# Shaping a minibinder against CusF

The target was the cation efflux system protein CusF from Enterobacteriaceae: MNSLSKIALFTLLSGAVFAAQAADPHAGMAMHEQPAAAQAQSISGKGVIKAIDMDNKKITIAHEAIPAVNWPPMTMRFTITPQTQLNNVKDGDSVDFTFVQQGNLSLLQDIRAQ

The starting binder was a helical minibinder of 80 residues: SPAMMAEIARAIAMLFRWLTMAADNGGSEEEYEALWEFFLGQLPEEVREEYRRDGRPWFEREVRRARREAERRRLRAALQ

Here is the predicted structure of the unmutated complex.
Amino acid sequence: MNSLSKIALFTLLSGAVFAAQAADPHAGMAMHEQPAAAQAQSISGKGVIKAIDMDNKKITIAHEAIPAVNWPPMTMRFTITPQTQLNNVKDGDSVDFTFVQQGNLSLLQDIRAQ
Amino acid sequence: SPAMMAEIARAIAMLFRWLTMAADNGGSEEEYEALWEFFLGQLPEEVREEYRRDGRPWFEREVRRARREAERRRLRAALQ
């Protein structure tokens, strides 16, 4: 039994690391003067559509892990824009999709049934 | 070791980001379970089972914290 591992676990579970790291992980990146803040990279994902809300311009997708952005499997709301190619997808479809991140939004570029 | 501690800290920081995103998107209990397993996989192998055994109550507290913080953000936005 490694007492150093228990001390490390206890220390890391303290509030100090959490407070410094988790206060606002999304906004903290903006304070570092991201030189390409307007530069969007296309990100690919796969998942199953859980809901389509055309009134609010959102598609809810239970997606598989997305290694390019270090996302585990999650259910996320993606934003439909005038440029989004929807390709007649519907609730329950298994889909391939692409998106770009803009602020706190994930903007769909293309989404299509597999 | 300092290298192992850095790896653990990085994994914890990633978990907090994922919890914030899940809470903002109304994550299910199944999704939080998946996050737990994904987080364990980010840890150095030497400590993985210790965290699986002893870290669960801490993880559950952090999930509750993330959900409360997300609720506060939603309420603040609604009062704008």
């Amino acid at each position: 039994m490694n007492s150093l591992s228990k001390i490390a676990l206890f220390t890391l579970l303290s509030g100090a690391v959490f407070a410094a790291q988790a206060a606002d992980p999304h906004a903290g990146m903006a304070m570092h003067e991201q030189p390409a803040a307007a530069q969007a990279q296309s990100i690919s994902g796969k998942g199953v559509i859980k809901a389509i809300d055309m009134d609010n311009k959102k598609i809810t997708i239970a997606h598989e892990a997305i290694p390019a952005v270090n996302w585990p499997p999650m259910t996320m709301r993606f934003t439909i824009t005038p440029q989004t190619q929807l390709n007649n997808v519907k609730d329950g479809d298994s889909v391939d999709f692409t998106f770009v991140q803009q602020g706190n939004l994930s903007l769909l570029q293309d989404i299509r049934a597999q | 070791s300092p290298a192992m501690m850095a790896e653990i800290a990085r994994a914890i920081a990633m978990l907090f980001r994922w919890l914030t995103m899940a809470a903002d998107n109304g994550g299910s209990e199944e999704e939080y379970e998946a996050l737990w397993e994904f987080f364990l996989g980010q840890l150095p192998e030497e400590v993985r089972e210790e965290y699986r055994r002893d870290g669960r109550p801490w993880f559950e507290r952090e999930v509750r914290r993330a959900r409360r913080e997300a609720e506060r953000r939603r309420l603040r936005a609604a009062l704008q």

The site had two parts. Target residues N70 to R77 formed a loop and strand, offering backbone hydrogen bonds beside proline, tryptophan and methionine side chains. Near the target's N-terminus lay a largely hydrophobic helical stretch, where binder F16 and R65 initially met target F18.

All structures and all effects on binding were computed, not measured. Each design was made from the best design so far and compared with it.

## Along the target's loop and strand

After M21T, D24T and N25W in helix 1, design 1 showed a predicted loss in affinity relative to the start. Binder M21 had rested against target H26, W71 and M74, while D24 and N25 had hydrogen-bonded to target R77. The variant could not be placed reliably. Threonine may have been too short to replace methionine, or tryptophan too bulky beside the strand.

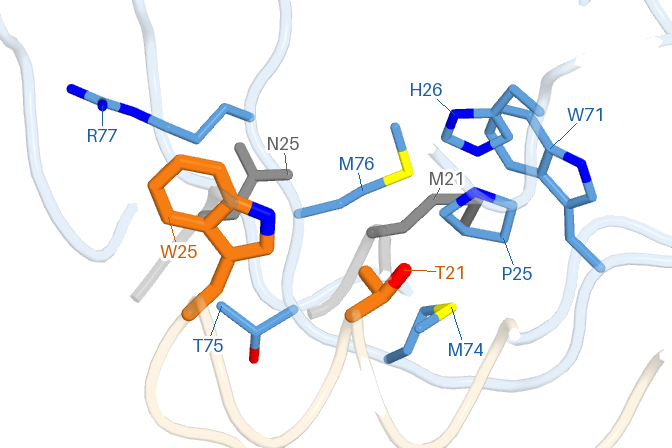
M21T and N25W are shown near target W71, M74, M76 and R77, with old side chains gray, new ones orange and target residues blue. In every panel, a dashed line is a polar contact in that particular model; a bond that most other predictions lack is treated as absent in the text.

For design 2, with E31K and E50K, predicted binding was weakened. Binder E31, in helix 2, had hydrogen-bonded to both the backbone and side chain of target T75, whereas E50, in helix 3, had only grazed target K6. No dependable complex emerged. Lysine's side chain cannot accept hydrogen bonds, which could explain a poor match with T75.

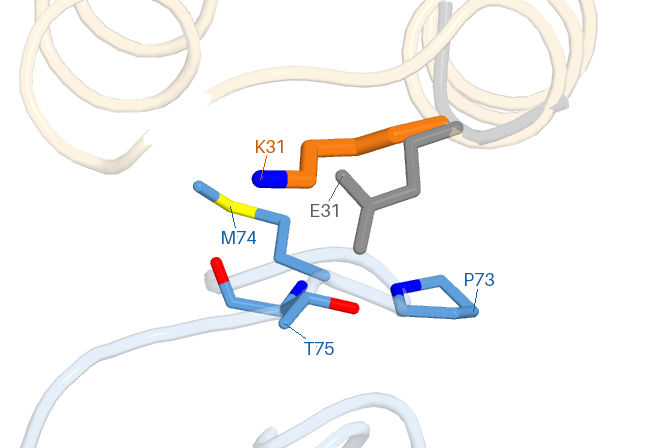
E31K is shown beside target M74 and T75, with the variant laid onto the earlier pose.

When the binder carried N25K and E50Q, in design 3, its affinity was expected to fall. Binder N25 had lain against target M76 and bonded to the backbone of R77. The new arrangement was uncertain, but a lysine so near that arginine may have been repelled.

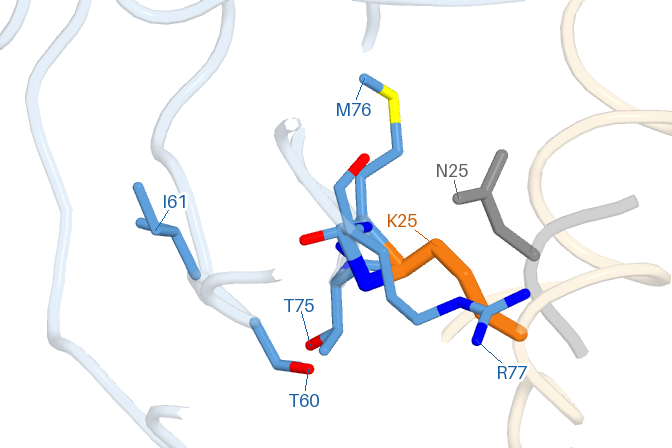
N25K is shown near target T75, M76 and R77.

After T20F, E31H and E50N, design 4 lost predicted affinity, so the start remained the best design so far. Binder T20 and E50 had made only glancing contacts. That left E31's bonds to target T75 as the likeliest casualty, although there was no trustworthy model to confirm it.

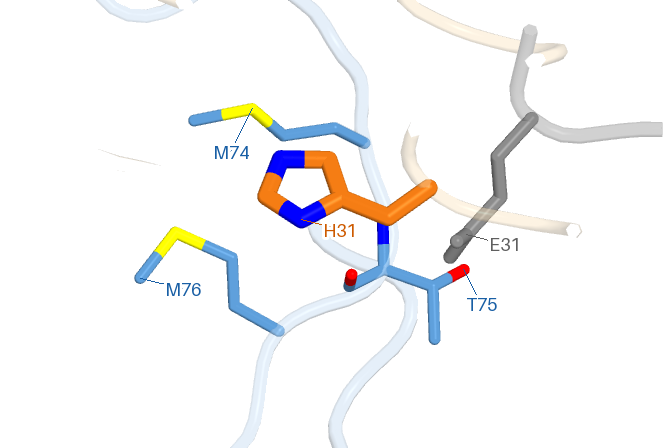
E31H is shown beside target M74, T75 and M76.

For design 5, with M14E and E31D, computed binding improved, and both mutations were carried forward. In helix 1, M14 had merely brushed target N70, whereas E14 hydrogen-bonded to it. Binder D31 preserved the packing on target M74 and T75 and both bonds to T75. A shorter carboxylate thus sufficed at the strand, and the added bond plausibly helped, though neither mutation was tested alone.

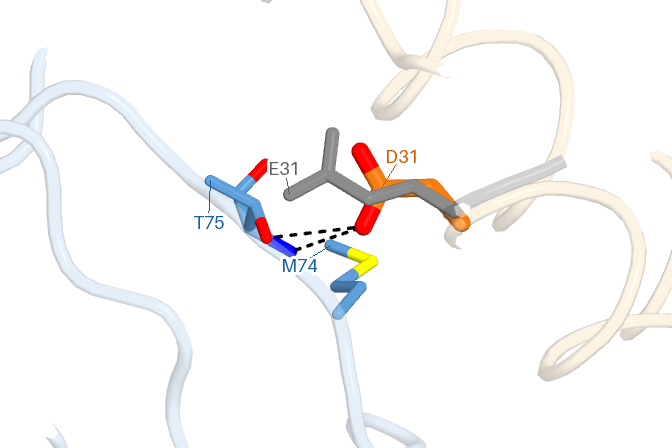
E31D is shown against target M74 and T75.

## Helix 1 and its neighbours across the site

With I8L, E14Q and F16K, the affinity of design 6 was predicted to fall below that of design 5. The binder shifted, Q14 lost the bond to target N70, and L8 and K16 gave up packing on target I7 and F18, respectively. Replacing an aromatic ring with a charge probably suited this hydrophobic surface poorly.

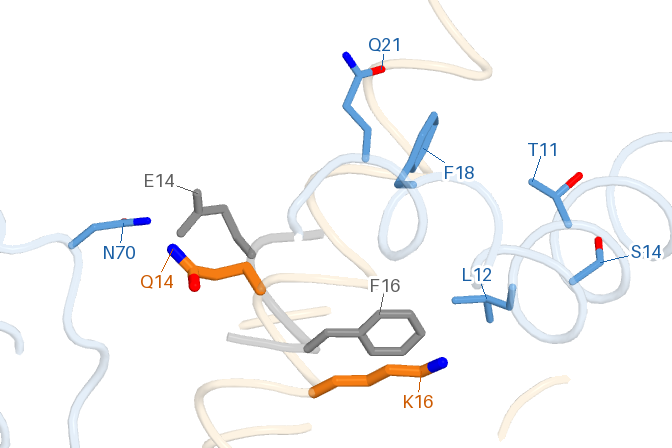
F16K and E14Q are shown with target L12, F18 and N70.

After M5L and R17Q, design 7 showed predicted parity with design 5 and was not kept. In a shifted pose, binder residue 5 moved from target I7 to L9, and Q17 retained only target Q21 among R17's several faint contacts. New packing elsewhere, including binder I12 on target L13, may have offset any losses.

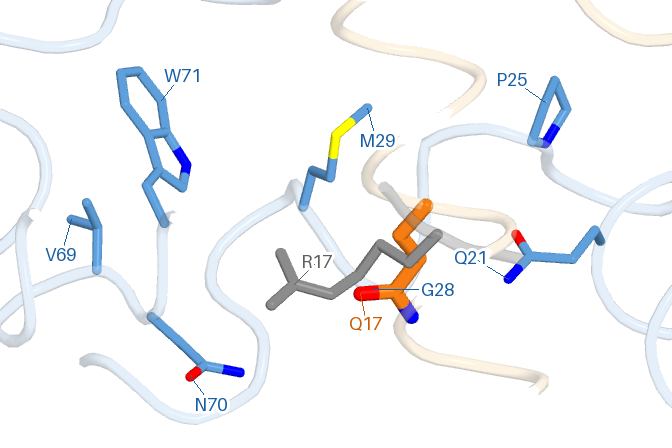
R17Q is shown near target Q21, G28, N70 and W71.

For design 8, with F16M, D24L and F38I, predicted binding was greatly weakened. Binder F16 had contacted target F18, the backbone of D24 had bonded to target R77, and F38 in helix 2 had covered target P72 and P73. No convincing pose remained. Aromatic rings pack well against prolines and other rings, so removing two was plausibly costly.

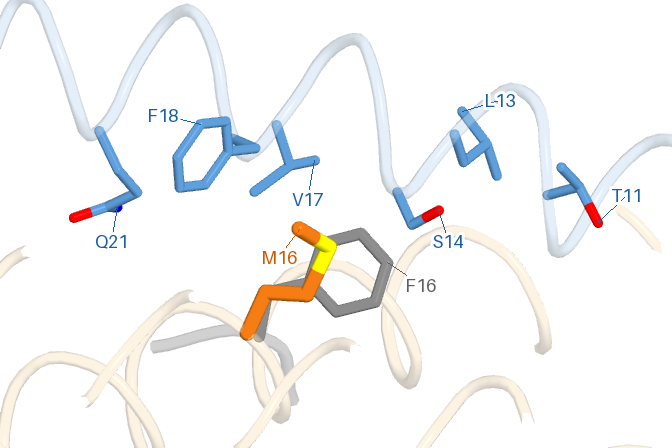
F16M is shown near target L13, V17 and F18.

When the binder carried M21L, N25L and E50F, in design 9, its modelled affinity fell steeply. Binder M21 had nestled among target W71, M74 and M76, and E50 had touched target L4. The variant's placement was unresolved. Branched leucine may have fitted less well than flexible methionine, and at position 25 it could not supply a side-chain bond to the backbone of target R77.

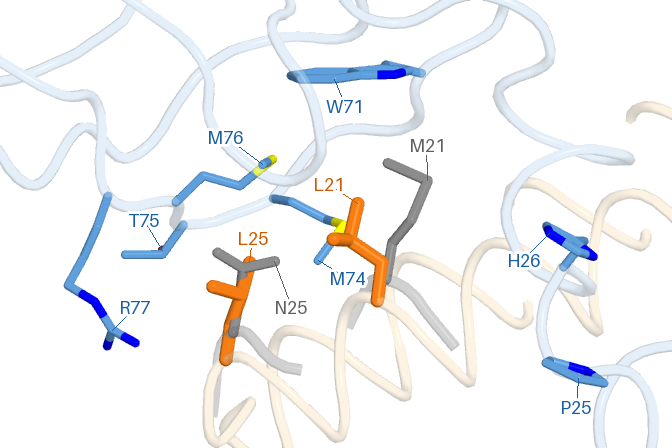
M21L and N25L are shown beside target W71, M74, M76 and R77.

After E14D, N25E and R73E, design 10 gained predicted affinity and became the best design so far. The pose shifted, but binder D14 still bonded to target N70. E25 kept the bond to the backbone of target R77 and added a salt bridge with its side chain, while E73 in helix 3 made no lasting contact. The charge pair may have contributed, but its effect was not isolated.

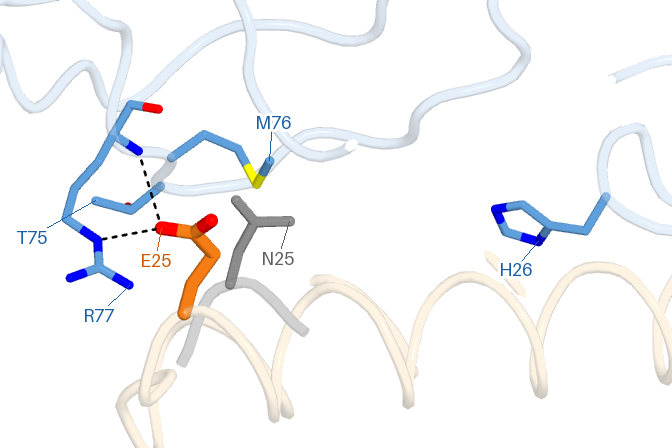
N25E is shown beside target M76 and R77.

## Facing the target's N-terminal helix

For design 11, with A13D, R17N and W58I, computed binding improved, and all three mutations were retained. In helix 3, W58 had found no stable partner, whereas I58 sat against target A8, L9 and L12 in a shifted pose. Binder D13 formed a salt bridge with target K6, N17 made no persistent contact, and M5, I8 and I12 gained packing. A compact aliphatic side chain and a complementary charge seemed to suit this leucine-rich helix and its lysine.

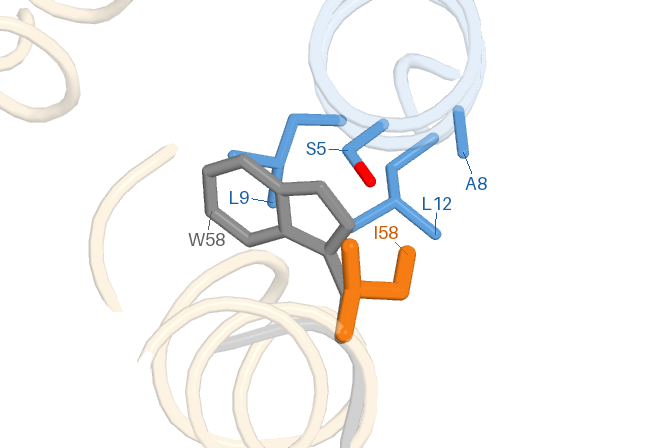
W58I is shown against target A8, L9 and L12, with the old binder laid onto the new pose.

With D13Y, Y51L and E62H, the affinity of design 12 was expected to hold about steady, so design 11 stayed in place. The salt bridge to target K6 disappeared, as did binder Y51's packing on target L9, L12 and L13. The binder docked differently, with Y13 on target V17, L51 on target K6 and H62 bonded to target S14. These replacement contacts may have compensated.

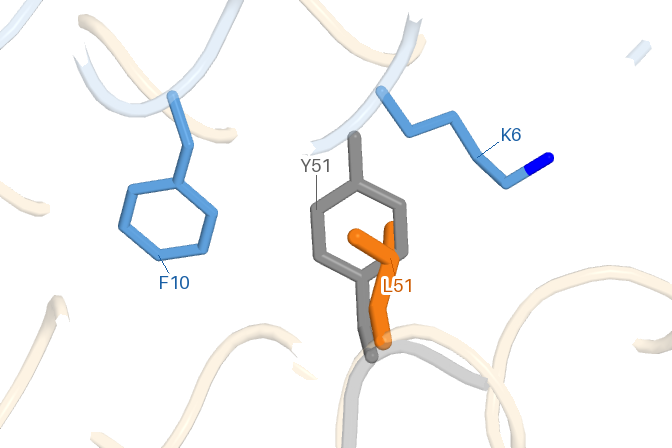
Y51L is shown near target K6 and F10, with the old binder laid onto the new pose.

## Polar contacts and packing on both surfaces

After D14E and E25N, design 13 showed a large predicted loss in affinity. Binder E14 still bonded to target N70, and N25 kept the bond to the backbone of target R77 but lost the salt bridge. Binder D31 even regained hydrogen bonds to target T75. These contacts did not readily explain so large a drop.

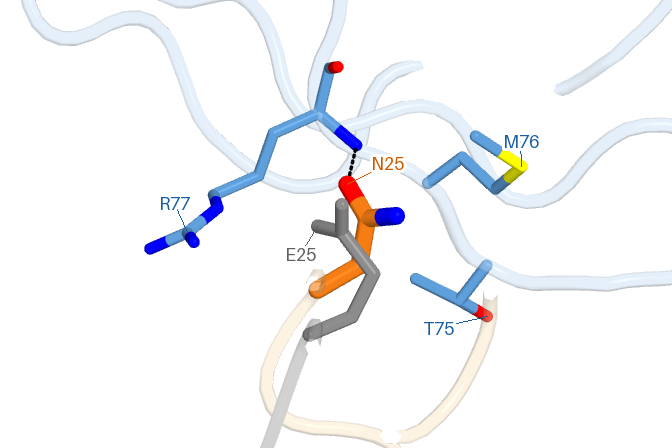
E25N is shown beside target T75, M76 and R77.

For design 14, with W18M, F38G and D54L, predicted binding was much weaker. Binder W18 had bonded to the backbone of target N70 and, together with F38, covered target P72; D54 had leaned on target L12. No reliable complex was obtained. Methionine lacks the indole NH donor and glycine has no side chain, so the hold on the loop probably suffered.

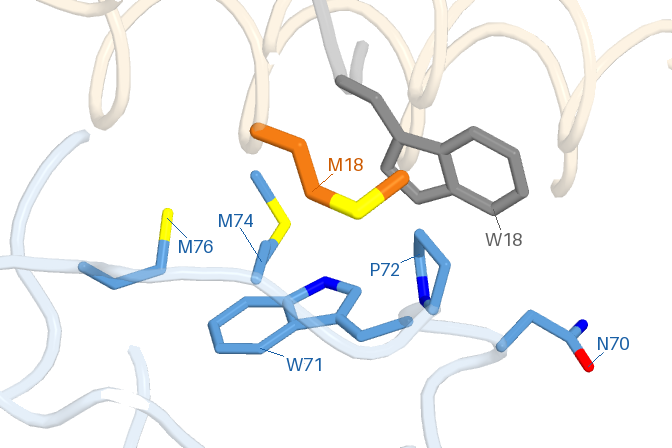
W18M is shown near target N70, W71 and P72.

When the binder carried M5W and D54Y, in design 15, its computed affinity fell sharply. Binder W5 kept contact with target F10 and exchanged target F18 for L13, while Y54 still met target L12. The larger rings may have fitted awkwardly, but the contacts gave no clear cause.

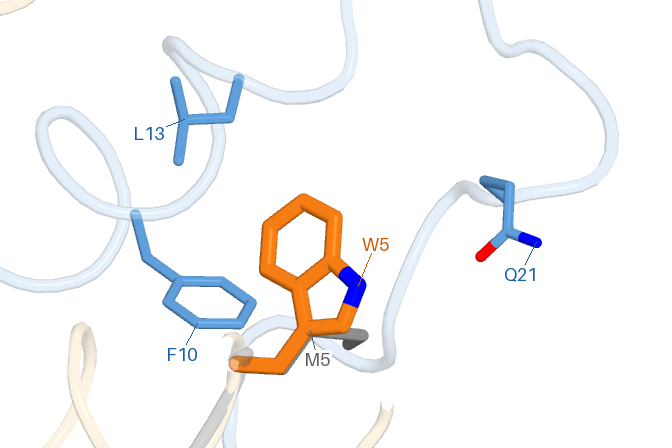
M5W is shown near target F10, L13 and Q21, with the old binder laid onto the new pose.

After E25N and L35I, design 16 gained predicted affinity over design 11, and both mutations were kept. Binder N25 lost the salt bridge to target R77 but added a hydrogen bond to it through its own backbone. I35, in helix 2, met target P72 as leucine had, while W18 gained packing on target N70 and D31 engaged target M74 and T75. The binder may have settled more snugly along the strand. E25N had also appeared in design 13, so the opposite outcomes pointed to its companions, D14E and L35I.

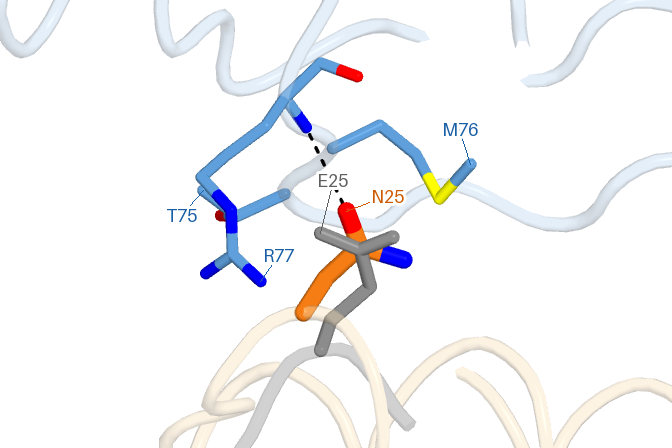
E25N is shown against target T75, M76 and R77.

## What the site asked of a binder

Design 16 was the best overall, with predicted binding far better than the start's: SPAMMAEIARAIDDLFNWLTMAADNGGSEEDYEAIWEFFLGQLPEEVREEYRRDGRPIFEREVRRARREAERERLRAALQ

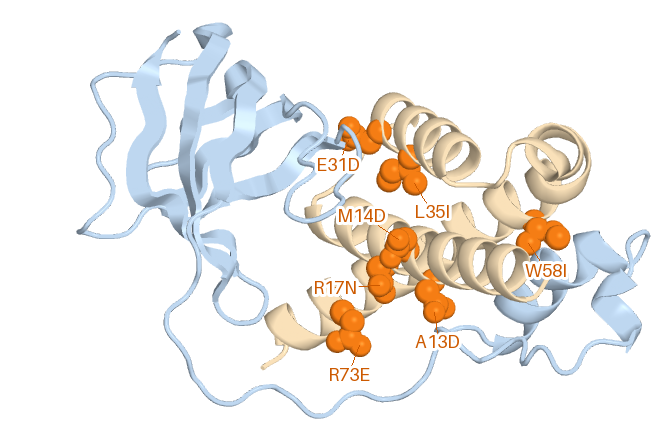
The final complex is shown with the target pale blue, the binder pale orange and side chains that differ from the start as orange spheres.

Its net mutations were A13D, M14D, R17N, E31D, L35I, W58I and R73E. Because mutations came in groups, the preferences at individual positions remained inferences.

At the loop and strand, the predictions favored aromatic W18 and F38 and aliphatic I35 around target P72, with flexible M21 among target W71, M74 and M76. Short polar side chains supplied hydrogen bonds: binder D14 to target N70, D31 to target T75, and N25 to target R77.

At the target's N-terminal helix, they favored a hydrophobic face of binder M5, I8, I12, F16, Y51 and I58, edged by acidic D13 at target K6 and E62 at target N2 and S5.

They disfavored designs that put lysine at binder position 16, 25 or 31, removed the rings at 16, 18 or 38, replaced M21, or added bulky aromatics at 5 and 54 together.